Client: The target is a nuclear transport factor 2 family protein from Planctomycetota: MSTVTRRRWSLAAILCLGLLAAVSARGQSAADDAREQEVRDLIDRYFRTWSAQDIDRYGQCFAPQAVVQLVDAKGGLTTMPLGPFLRSQQEAQRRATAPMTETPESIAIRFDAKLAHALVYWKLVDGPRTEYGYDHFTFVRQDGKWRIAHLVFYAVSEAKPG

The starting nanobody, numbered sequentially along its chain, is: QVQLAESGGGLVQPGGSLRLSCSASGGTSSILIMGWYRQAPGKQRELVASIEFLPTERTNYADSVKGRFTISRDNVEKRVYLEMNNLKPEDTAVYYCNAFAIDGDYWGQGTQVTVSS

The two are predicted to dock like this:
Amino acid sequence: MSTVTRRRWSLAAILCLGLLAAVSARGQSAADDAREQEVRDLIDRYFRTWSAQDIDRYGQCFAPQAVVQLVDAKGGLTTMPLGPFLRSQQEAQRRATAPMTETPESIAIRFDAKLAHALVYWKLVDGPRTEYGYDHFTFVRQDGKWRIAHLVFYAVSEAKPG
Amino acid sequence: QVQLAESGGGLVQPGGSLRLSCSASGGTSSILIMGWYRQAPGKQRELVASIEFLPTERTNYADSVKGRFTISRDNVEKRVYLEMNNLKPEDTAVYYCNAFAIDGDYWGQGTQVTVSS
Repeated sequence: MSTVTRRRWSLAAILCLGLLAAVSARGQSAADDAREQEVRDLIDRYFRTWSAQDIDRYGQCFAPQAVVQLVDAKGGLTTMPLGPFLRSQQEAQRRATAPMTETPESIAIRFDAKLAHALVYWKLVDGPRTEYGYDHFTFVRQDGKWRIAHLVFYAVSEAKPG
Repeated sequence: QVQLAESGGGLVQPGGSLRLSCSASGGTSSILIMGWYRQAPGKQRELVASIEFLPTERTNYADSVKGRFTISRDNVEKRVYLEMNNLKPEDTAVYYCNAFAIDGDYWGQGTQVTVSS
């Protein structure tokens, strides 16, 4: 086996390789924590911008190619591209006569080789009414940023008018 | 294509009541929000009440009608109702049903409500 320039397998070289491996392992762990925090920050921004009625910044949480699906009480699906979805949210907020605040009550995030997924249980306060529901997110990384590629959501309770 | 048909307008005395109905047909599964707007002569069309169809039945009312008007829906028959109580002369207008759907807004032709002695 060629030395080096093989000099490379002396005890000093072995120690340097060990130190580099340890640094690399810590770097990978920090990168995993950072990507999870990036996804949590995106989810928080999604709820914060919606509650602030900032549909433009809310829309920036999504990939332009995103698809949104709503599930009704009978399990039927309504499917929209991002544009129509954002217009519907803007219209609902334009029609609102009291502040609406939607907050994540619990967040479960999972990663695989390429994507992130989140299940979020949310609470909506709309005047005297409180509603709850679930958002199911699939995230993709585009241009160095996580973005929502798919959202499926539904409500589990409705506040009934007085 | 969604088509909307209103009914229930008419002439009523102050303090009276009317019930407007709107039936939707066509691609009604694409409807996300329905509501009622009104337009008095010389004024801009204004939202009176709206009801979301998905994911929840969230309702909204103009301040001028809160406590007097109630919007409701029949999802099976794809109808929306506006119960109008304690009507005032200021409620006189043409009332339009509106459906906000995935592919755009749809409007009915309007029904006249006149509140007068």

Consultant: All structures and binding outcomes here are computed, not measured.

Client: Is mutating the binder's threonine 56 to asparagine and aspartate 105 to glutamate likely to make it stickier?

Consultant: Yes, likely stickier, so this becomes the running best. In CDR2, Asn56 keeps threonine's hydrogen bond to target Glu131 and now rests on target Ala155. In CDR3, Asp105 had no steady contact, but the longer Glu105 reaches a salt bridge with target Arg95, albeit near the like-charged target Glu91. Either mutation could be responsible.

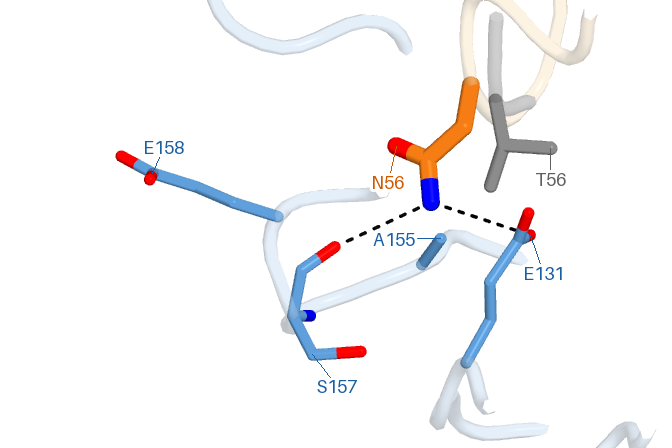
Threonine 56 to asparagine near target Glu131 and Ala155, with the old side chain gray, the new one orange and target residues blue. Each close-up shows one of several predicted models, with close polar atoms joined by dashes; a bond that most other predictions lack is treated as absent in the text.

Client: After asparagine 98 to aspartate, does predicted binding go down?

Consultant: No, it goes up, and the mutation is kept. This CDR3 position's hydrogen bond to target Arg95 becomes a salt bridge. Aspartate adds a complementary charge with almost no change in shape, which probably explains the gain.

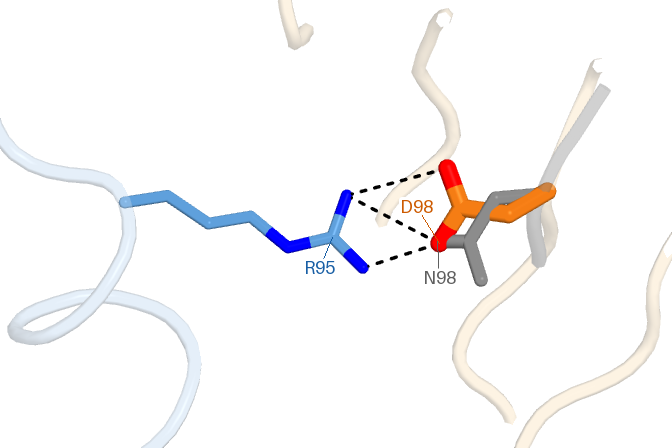
Asparagine 98 to aspartate beside target Arg95.

Client: Are leucine 54 to isoleucine, glutamate 57 to aspartate and glutamate 105 to glutamine tolerated without predicted loss of affinity?

Consultant: Yes, predicted affinity even improves, and all three carry forward. In CDR2, Ile54 extends leucine's contact with target Leu70 to Val71 and Asp72, while position 57 has no steady partner before or after. Neutral Gln105 gives up the bridge to target Arg95 but also escapes repulsion from target Glu91. Their contributions can't be separated.

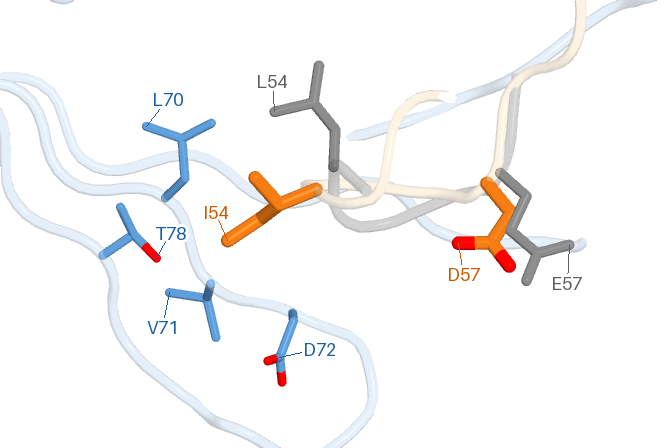
Leucine 54 to isoleucine and glutamate 57 to aspartate, with target Leu70, Val71 and Asp72.

Client: What is the net effect of isoleucine 54 to tyrosine with asparagine 56 to histidine?

Consultant: A net loss in predicted binding, so the running best stands. Tyr54 keeps target Leu70 and Asp72 but loses Val71. His56 retains target Ala155 and hydrogen-bonds to target Glu131. The rings may fit less comfortably, but the contacts offer no clear explanation.

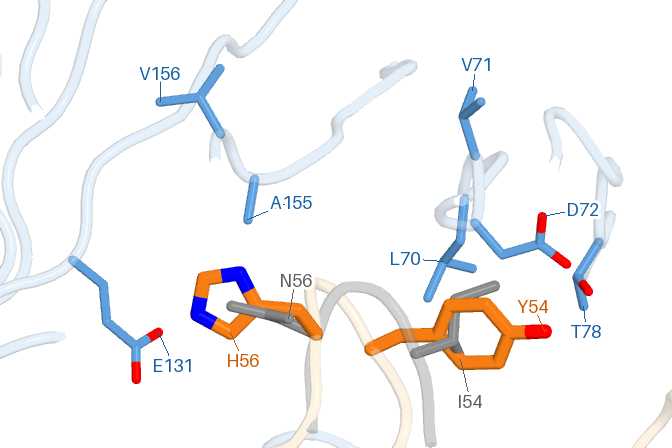
Isoleucine 54 to tyrosine and asparagine 56 to histidine, with target Leu70, Asp72, Glu131 and Ala155.

Client: Is the isoleucine 102 to leucine variant predicted to be a stronger binder?

Consultant: No, it is predicted to be weaker and is dropped. Both side chains lie against target Met80 and Pro84 from CDR3. Elsewhere, binder Ile54 leaves target Val71 and Asp72, and binder Arg58 loses its salt bridge to target Asp126, so the cost may be indirect.

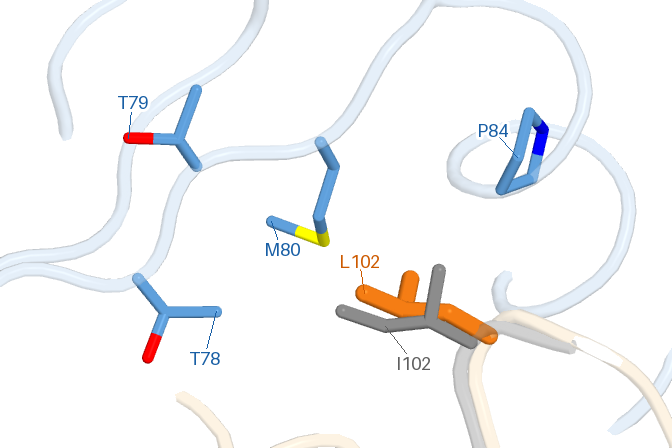
Isoleucine 102 to leucine beside target Met80 and Pro84.

Client: Is binding lost in the model with proline 55 to leucine and threonine 59 to arginine?

Consultant: Yes, modelled binding declines, and neither is kept. In CDR2, Pro55 sat against target Phe153, Tyr154 and Ala155, whereas Leu55 meets Trp122 instead. Thr59 hydrogen-bonded to target Arg129, which Arg59 only grazes, perhaps because both are positive. Binder Arg58 again loses its bridge to target Asp126.

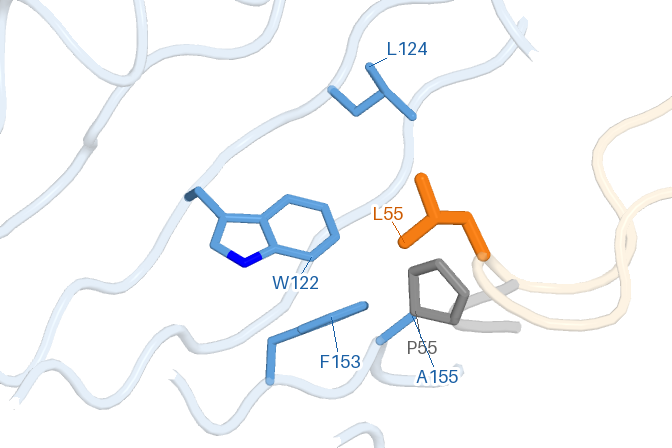
Proline 55 to leucine near target Trp122, Phe153 and Ala155, with the old binder laid onto the new pose.

Client: Are isoleucine 33 to histidine and phenylalanine 100 to asparagine likely to make the binder stickier?

Consultant: No, likely far less sticky, so both are discarded. Ile33 in CDR1 lay against target Glu91, Ala92 and Arg95, and Phe100 in CDR3 against target Arg87, Ser88 and Glu91. The variant has no reliable docking position, plausibly because two hydrophobic supports on that helix turn polar.

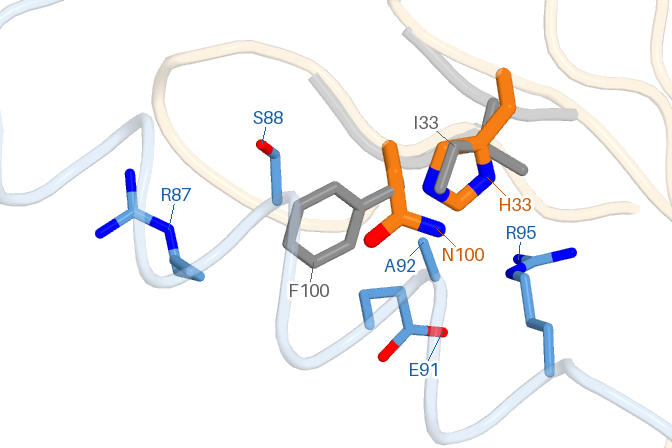
Isoleucine 33 to histidine and phenylalanine 100 to asparagine, with target Arg87, Ser88, Glu91, Ala92 and Arg95.

Client: After glutamate 52 to asparagine, proline 55 to alanine and isoleucine 102 to leucine, does predicted binding go down?

Consultant: No, it goes up, making this the running best. Position 52 in CDR2 still only brushes target Ala92, Ala55 gives up proline's packing, and Leu102 keeps target Met80 and Pro84. Binder Asn56 gains packing on target Glu131, and binder Asn60 on target Ala96. Since Leu102 alone was unfavorable, the CDR2 mutations presumably matter, perhaps by letting that loop resettle.

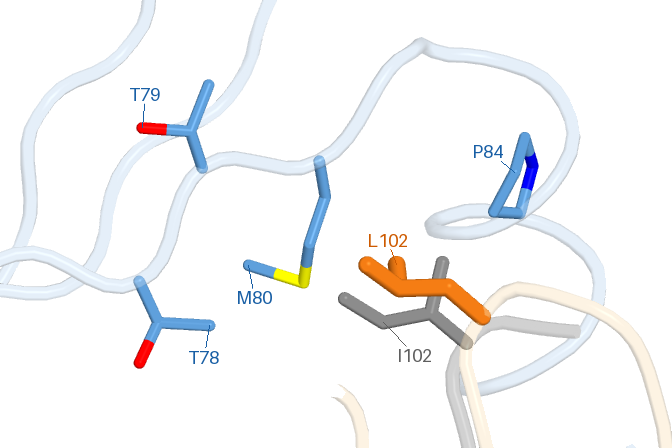
Isoleucine 102 to leucine, with target Thr78, Thr79, Met80 and Pro84.

Client: Are isoleucine 33 to glycine, isoleucine 54 to lysine and phenylalanine 100 to methionine tolerated in the model?

Consultant: No, predicted affinity falls sharply, and the running best stays. The model cannot place this variant with confidence. Gly33 and Met100 remove a branched side chain and a ring from the target helix, while Lys54 puts a charge where isoleucine met hydrophobic target Leu70. Any of these could hurt.

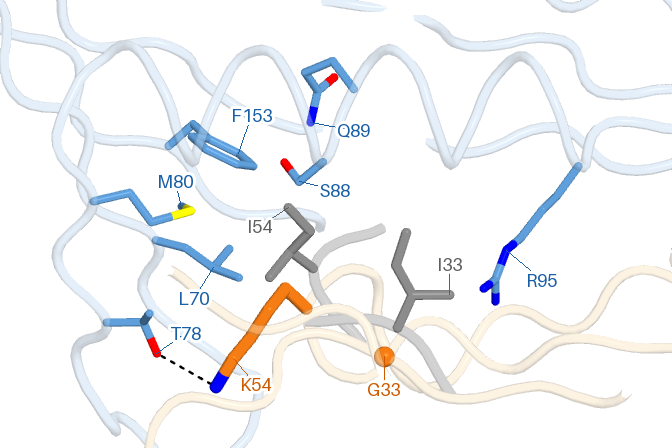
Isoleucine 54 to lysine and isoleucine 33 to glycine, with target Leu70, Met80 and Arg95.

Client: What is the net effect of asparagine 56 to glycine, aspartate 103 to leucine and glutamine 105 to glutamate?

Consultant: A large net loss in predicted binding, so none is kept. Gly56 cannot supply the side-chain hydrogen bond to target Glu131. Position 103 in CDR3 remains without a steady partner, and Glu105 restores both attraction to target Arg95 and repulsion from target Glu91. Binder Arg58 also shifts from target Met100 and Asp126 to Leu124 and Glu131, suggesting a disturbed CDR2.

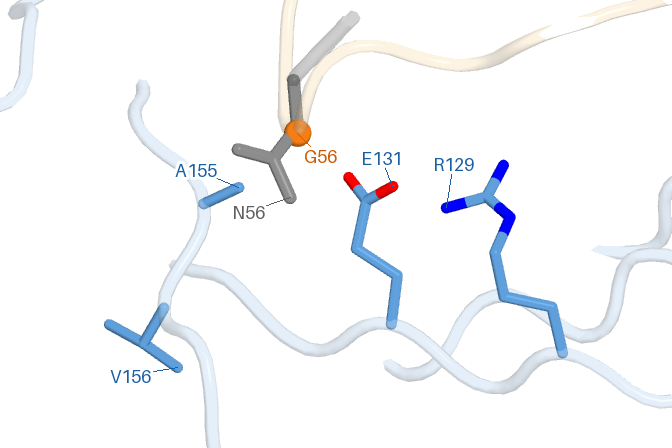
Asparagine 56 to glycine near target Arg129, Glu131 and Ala155.

Client: Is the phenylalanine 53 to tyrosine variant predicted to bind more strongly?

Consultant: No, it is predicted to bind about as well, so the running best is unchanged. Either CDR2 ring only skims target Leu70, and the added hydroxyl finds no partner on the target.

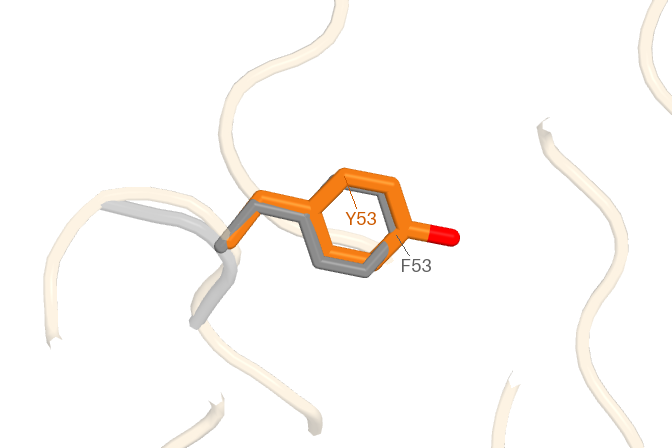
Phenylalanine 53 to tyrosine, with no target residue close enough to draw.

Client: Is modelled binding lost with methionine 34 to proline, isoleucine 54 to phenylalanine and aspartate 98 to asparagine?

Consultant: Yes, it declines steeply in the model, and all are dropped. Phe54 adds target Thr78 and Met80 to its Leu70 contact, but Asn98 reduces the salt bridge with target Arg95 to a hydrogen bond, undoing an earlier gain. Position 34 in CDR1 hardly meets the target either way, though proline may strain the backbone.

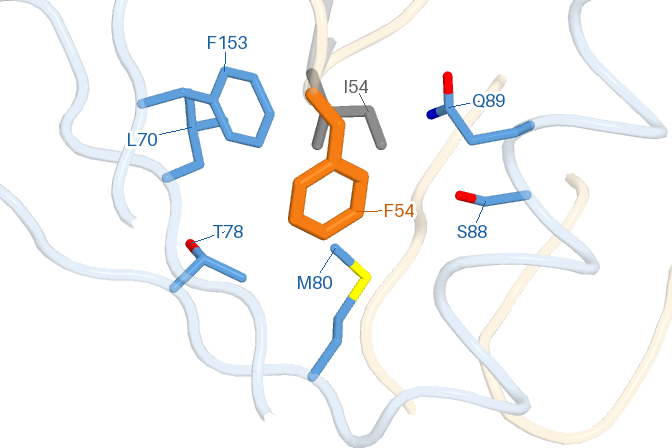
Isoleucine 54 to phenylalanine near target Leu70, Thr78 and Met80.

Client: Are isoleucine 54 to leucine, phenylalanine 100 to asparagine and leucine 102 to tryptophan likely to make it stickier?

Consultant: No, likely much less sticky, so the running best holds. Leu54 adds target Met80 and Phe153, and Trp102 spreads onto target Thr79 and Pro81. However, Asn100 keeps only target Glu91 of the ring's partners, and binder Asn60 loses its hydrogen bond to the backbone of target Thr97. The extra contacts apparently don't compensate.

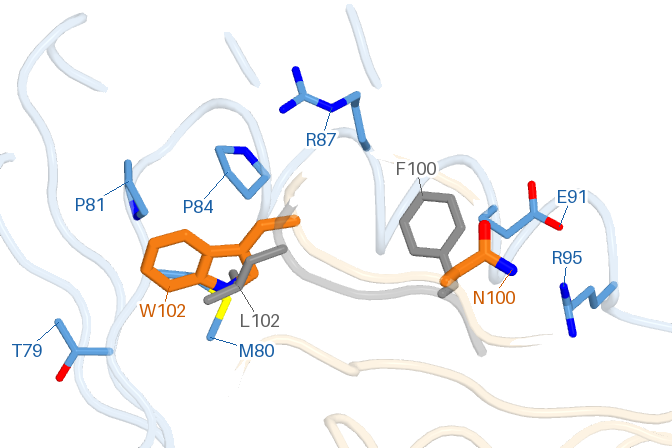
Leucine 102 to tryptophan and phenylalanine 100 to asparagine, with target Met80, Pro84, Arg87 and Glu91.

Client: After serine 29 to glycine and glycine 35 to phenylalanine, does predicted binding go down?

Consultant: Yes, a long way, and neither stays. Both are in CDR1, where position 29 has no steady contact either way. Gly35 scarcely reached target Arg95; Phe35 presses against it, while binder Ile33 loses target Ala92 and Arg95. The ring probably crowds its neighbor out.

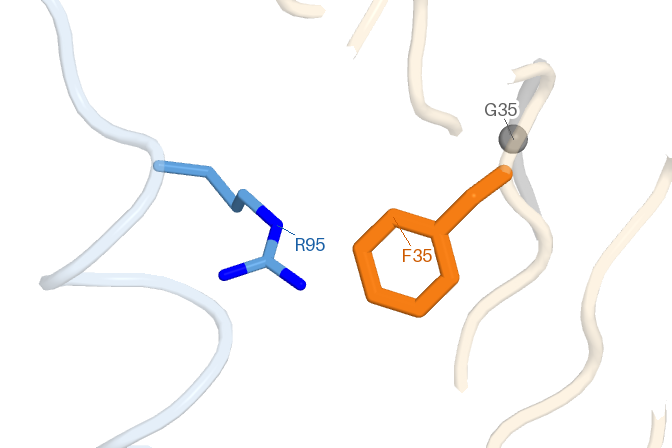
Glycine 35 to phenylalanine beside target Arg95.

Client: Are glycine 35 to glutamine, serine 50 to glutamine and isoleucine 54 to histidine tolerated in the model?

Consultant: No, much predicted affinity is lost, and they are set aside. Gln35 and Gln50 replace small, barely engaged residues and hydrogen-bond to target Glu91, while His54 retains target Leu70. Yet binder Ile33 again loses target Arg95, consistent with crowding near the helix.

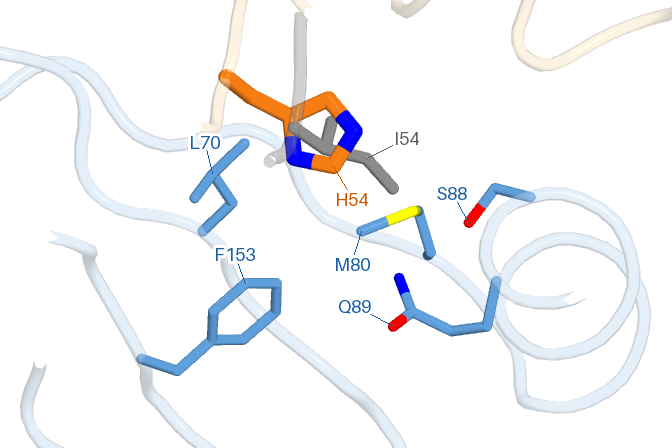
Isoleucine 54 to histidine near target Leu70, Met80 and Phe153.

Client: What is the net effect of phenylalanine 53 to valine with phenylalanine 100 to arginine?

Consultant: A large net loss in predicted binding, so both are dropped. Val53 loses only a faint contact with target Leu70. Arg100 seems the likelier cause, as it gives up the ring's packing on the helix and sets a positive charge beside target Arg87.

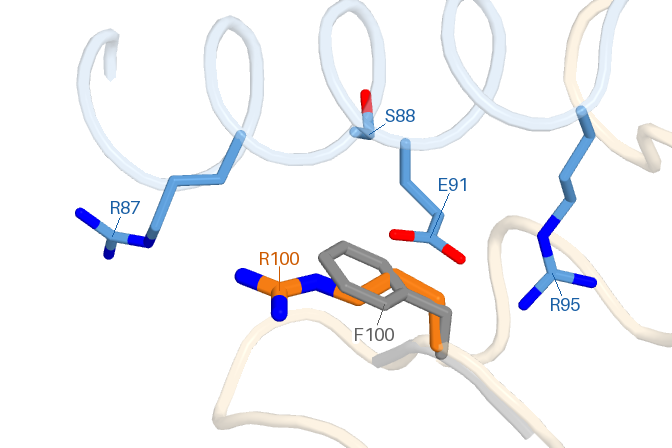
Phenylalanine 100 to arginine near target Arg87, Ser88 and Glu91.

Client: Does combining glycine 35 to leucine, asparagine 56 to methionine and phenylalanine 100 to alanine give a stronger predicted binder?

Consultant: No, a far weaker one is predicted, and it is not kept. No dependable pose emerges, so explanations are tentative. Leu35 adds bulk near target Arg95, Met56 lacks asparagine's hydrogen-bond donor for target Glu131, and Ala100 removes the ring from the helix.

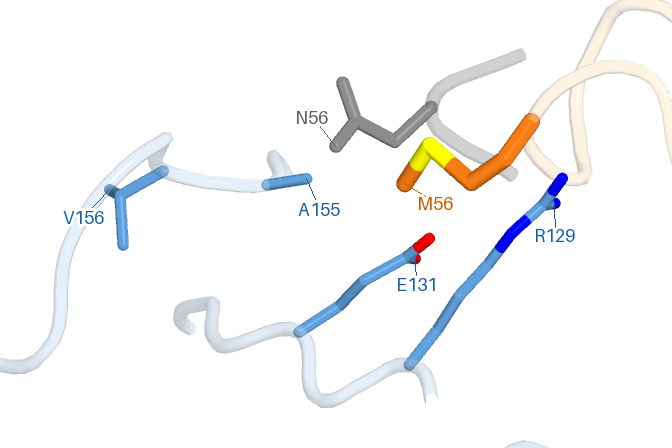
Asparagine 56 to methionine near target Arg129, Glu131 and Ala155.

Client: Is modelled binding lost with leucine 32 to aspartate, isoleucine 33 to lysine and phenylalanine 100 to valine?

Consultant: Yes, modelled binding declines severely, and the running best remains. The docking is too uncertain to assign new contacts. Leu32 in CDR1 lay on target Met80 and Ile33 on the helix, so charging both while shrinking Phe100 plausibly strips away hydrophobic packing.

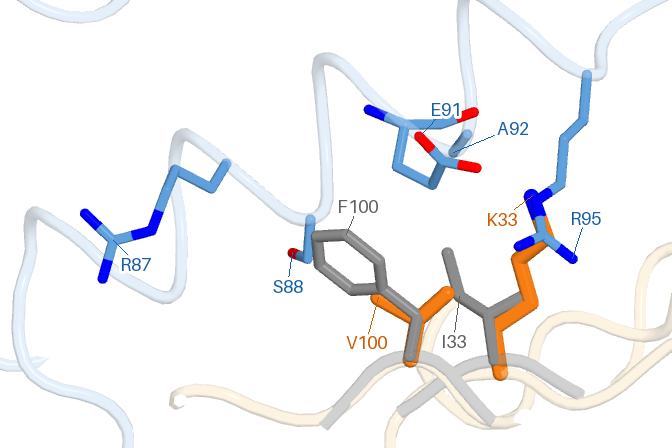
Isoleucine 33 to lysine and phenylalanine 100 to valine near target Arg87, Glu91 and Arg95, with the variant laid onto the earlier design's pose.

Client: Which design is best overall?

Consultant: The variant that brought in Asn52, Ala55 and Leu102, which also carries Ile54, Asn56, Asp57, Asp98 and Gln105. Its modelled interface is confident, and it is predicted to bind far better than the start: QVQLAESGGGLVQPGGSLRLSCSASGGTSSILIMGWYRQAPGKQRELVASINFIANDRTNYADSVKGRFTISRDNVEKRVYLEMNNLKPEDTAVYYCDAFALDGQYWGQGTQVTVSS

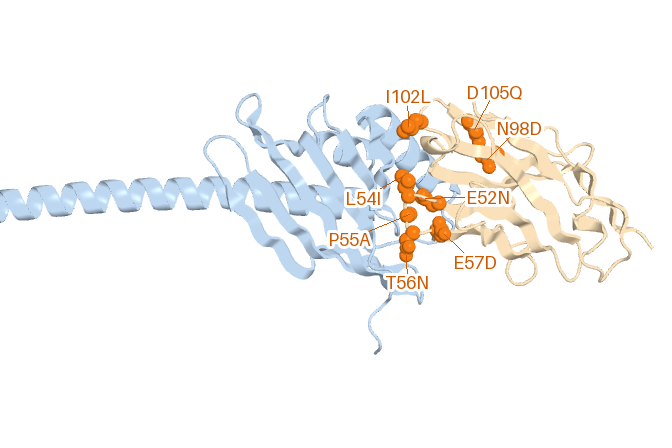
The whole final complex, with the target pale blue, the binder pale orange and side chains that differ from the start as orange spheres.

Client: What does this target want from a binder?

Consultant: The predictions favor a negative charge at binder position 98 facing target Arg95, the only gain traced to a single mutation. They favor hydrophobic Ile33 and aromatic Phe100 against the helix from target Arg87 to Arg95. Every variant replacing either fares far worse, though always alongside other mutations.

Around that core, they favor aliphatic side chains at binder positions 32 and 102 on target Met80, and at 54 on target Leu70. The favored polar contacts are binder Asn56 with target Glu131, binder Arg58 with target Asp126, and binder Asn60 with the backbone of target Thr97.

They argue against bulk at binder position 35, rings at 54, charges on the hydrophobic supports and a positive charge beside target Arg87. New contacts seem to offer little when they displace the existing ones.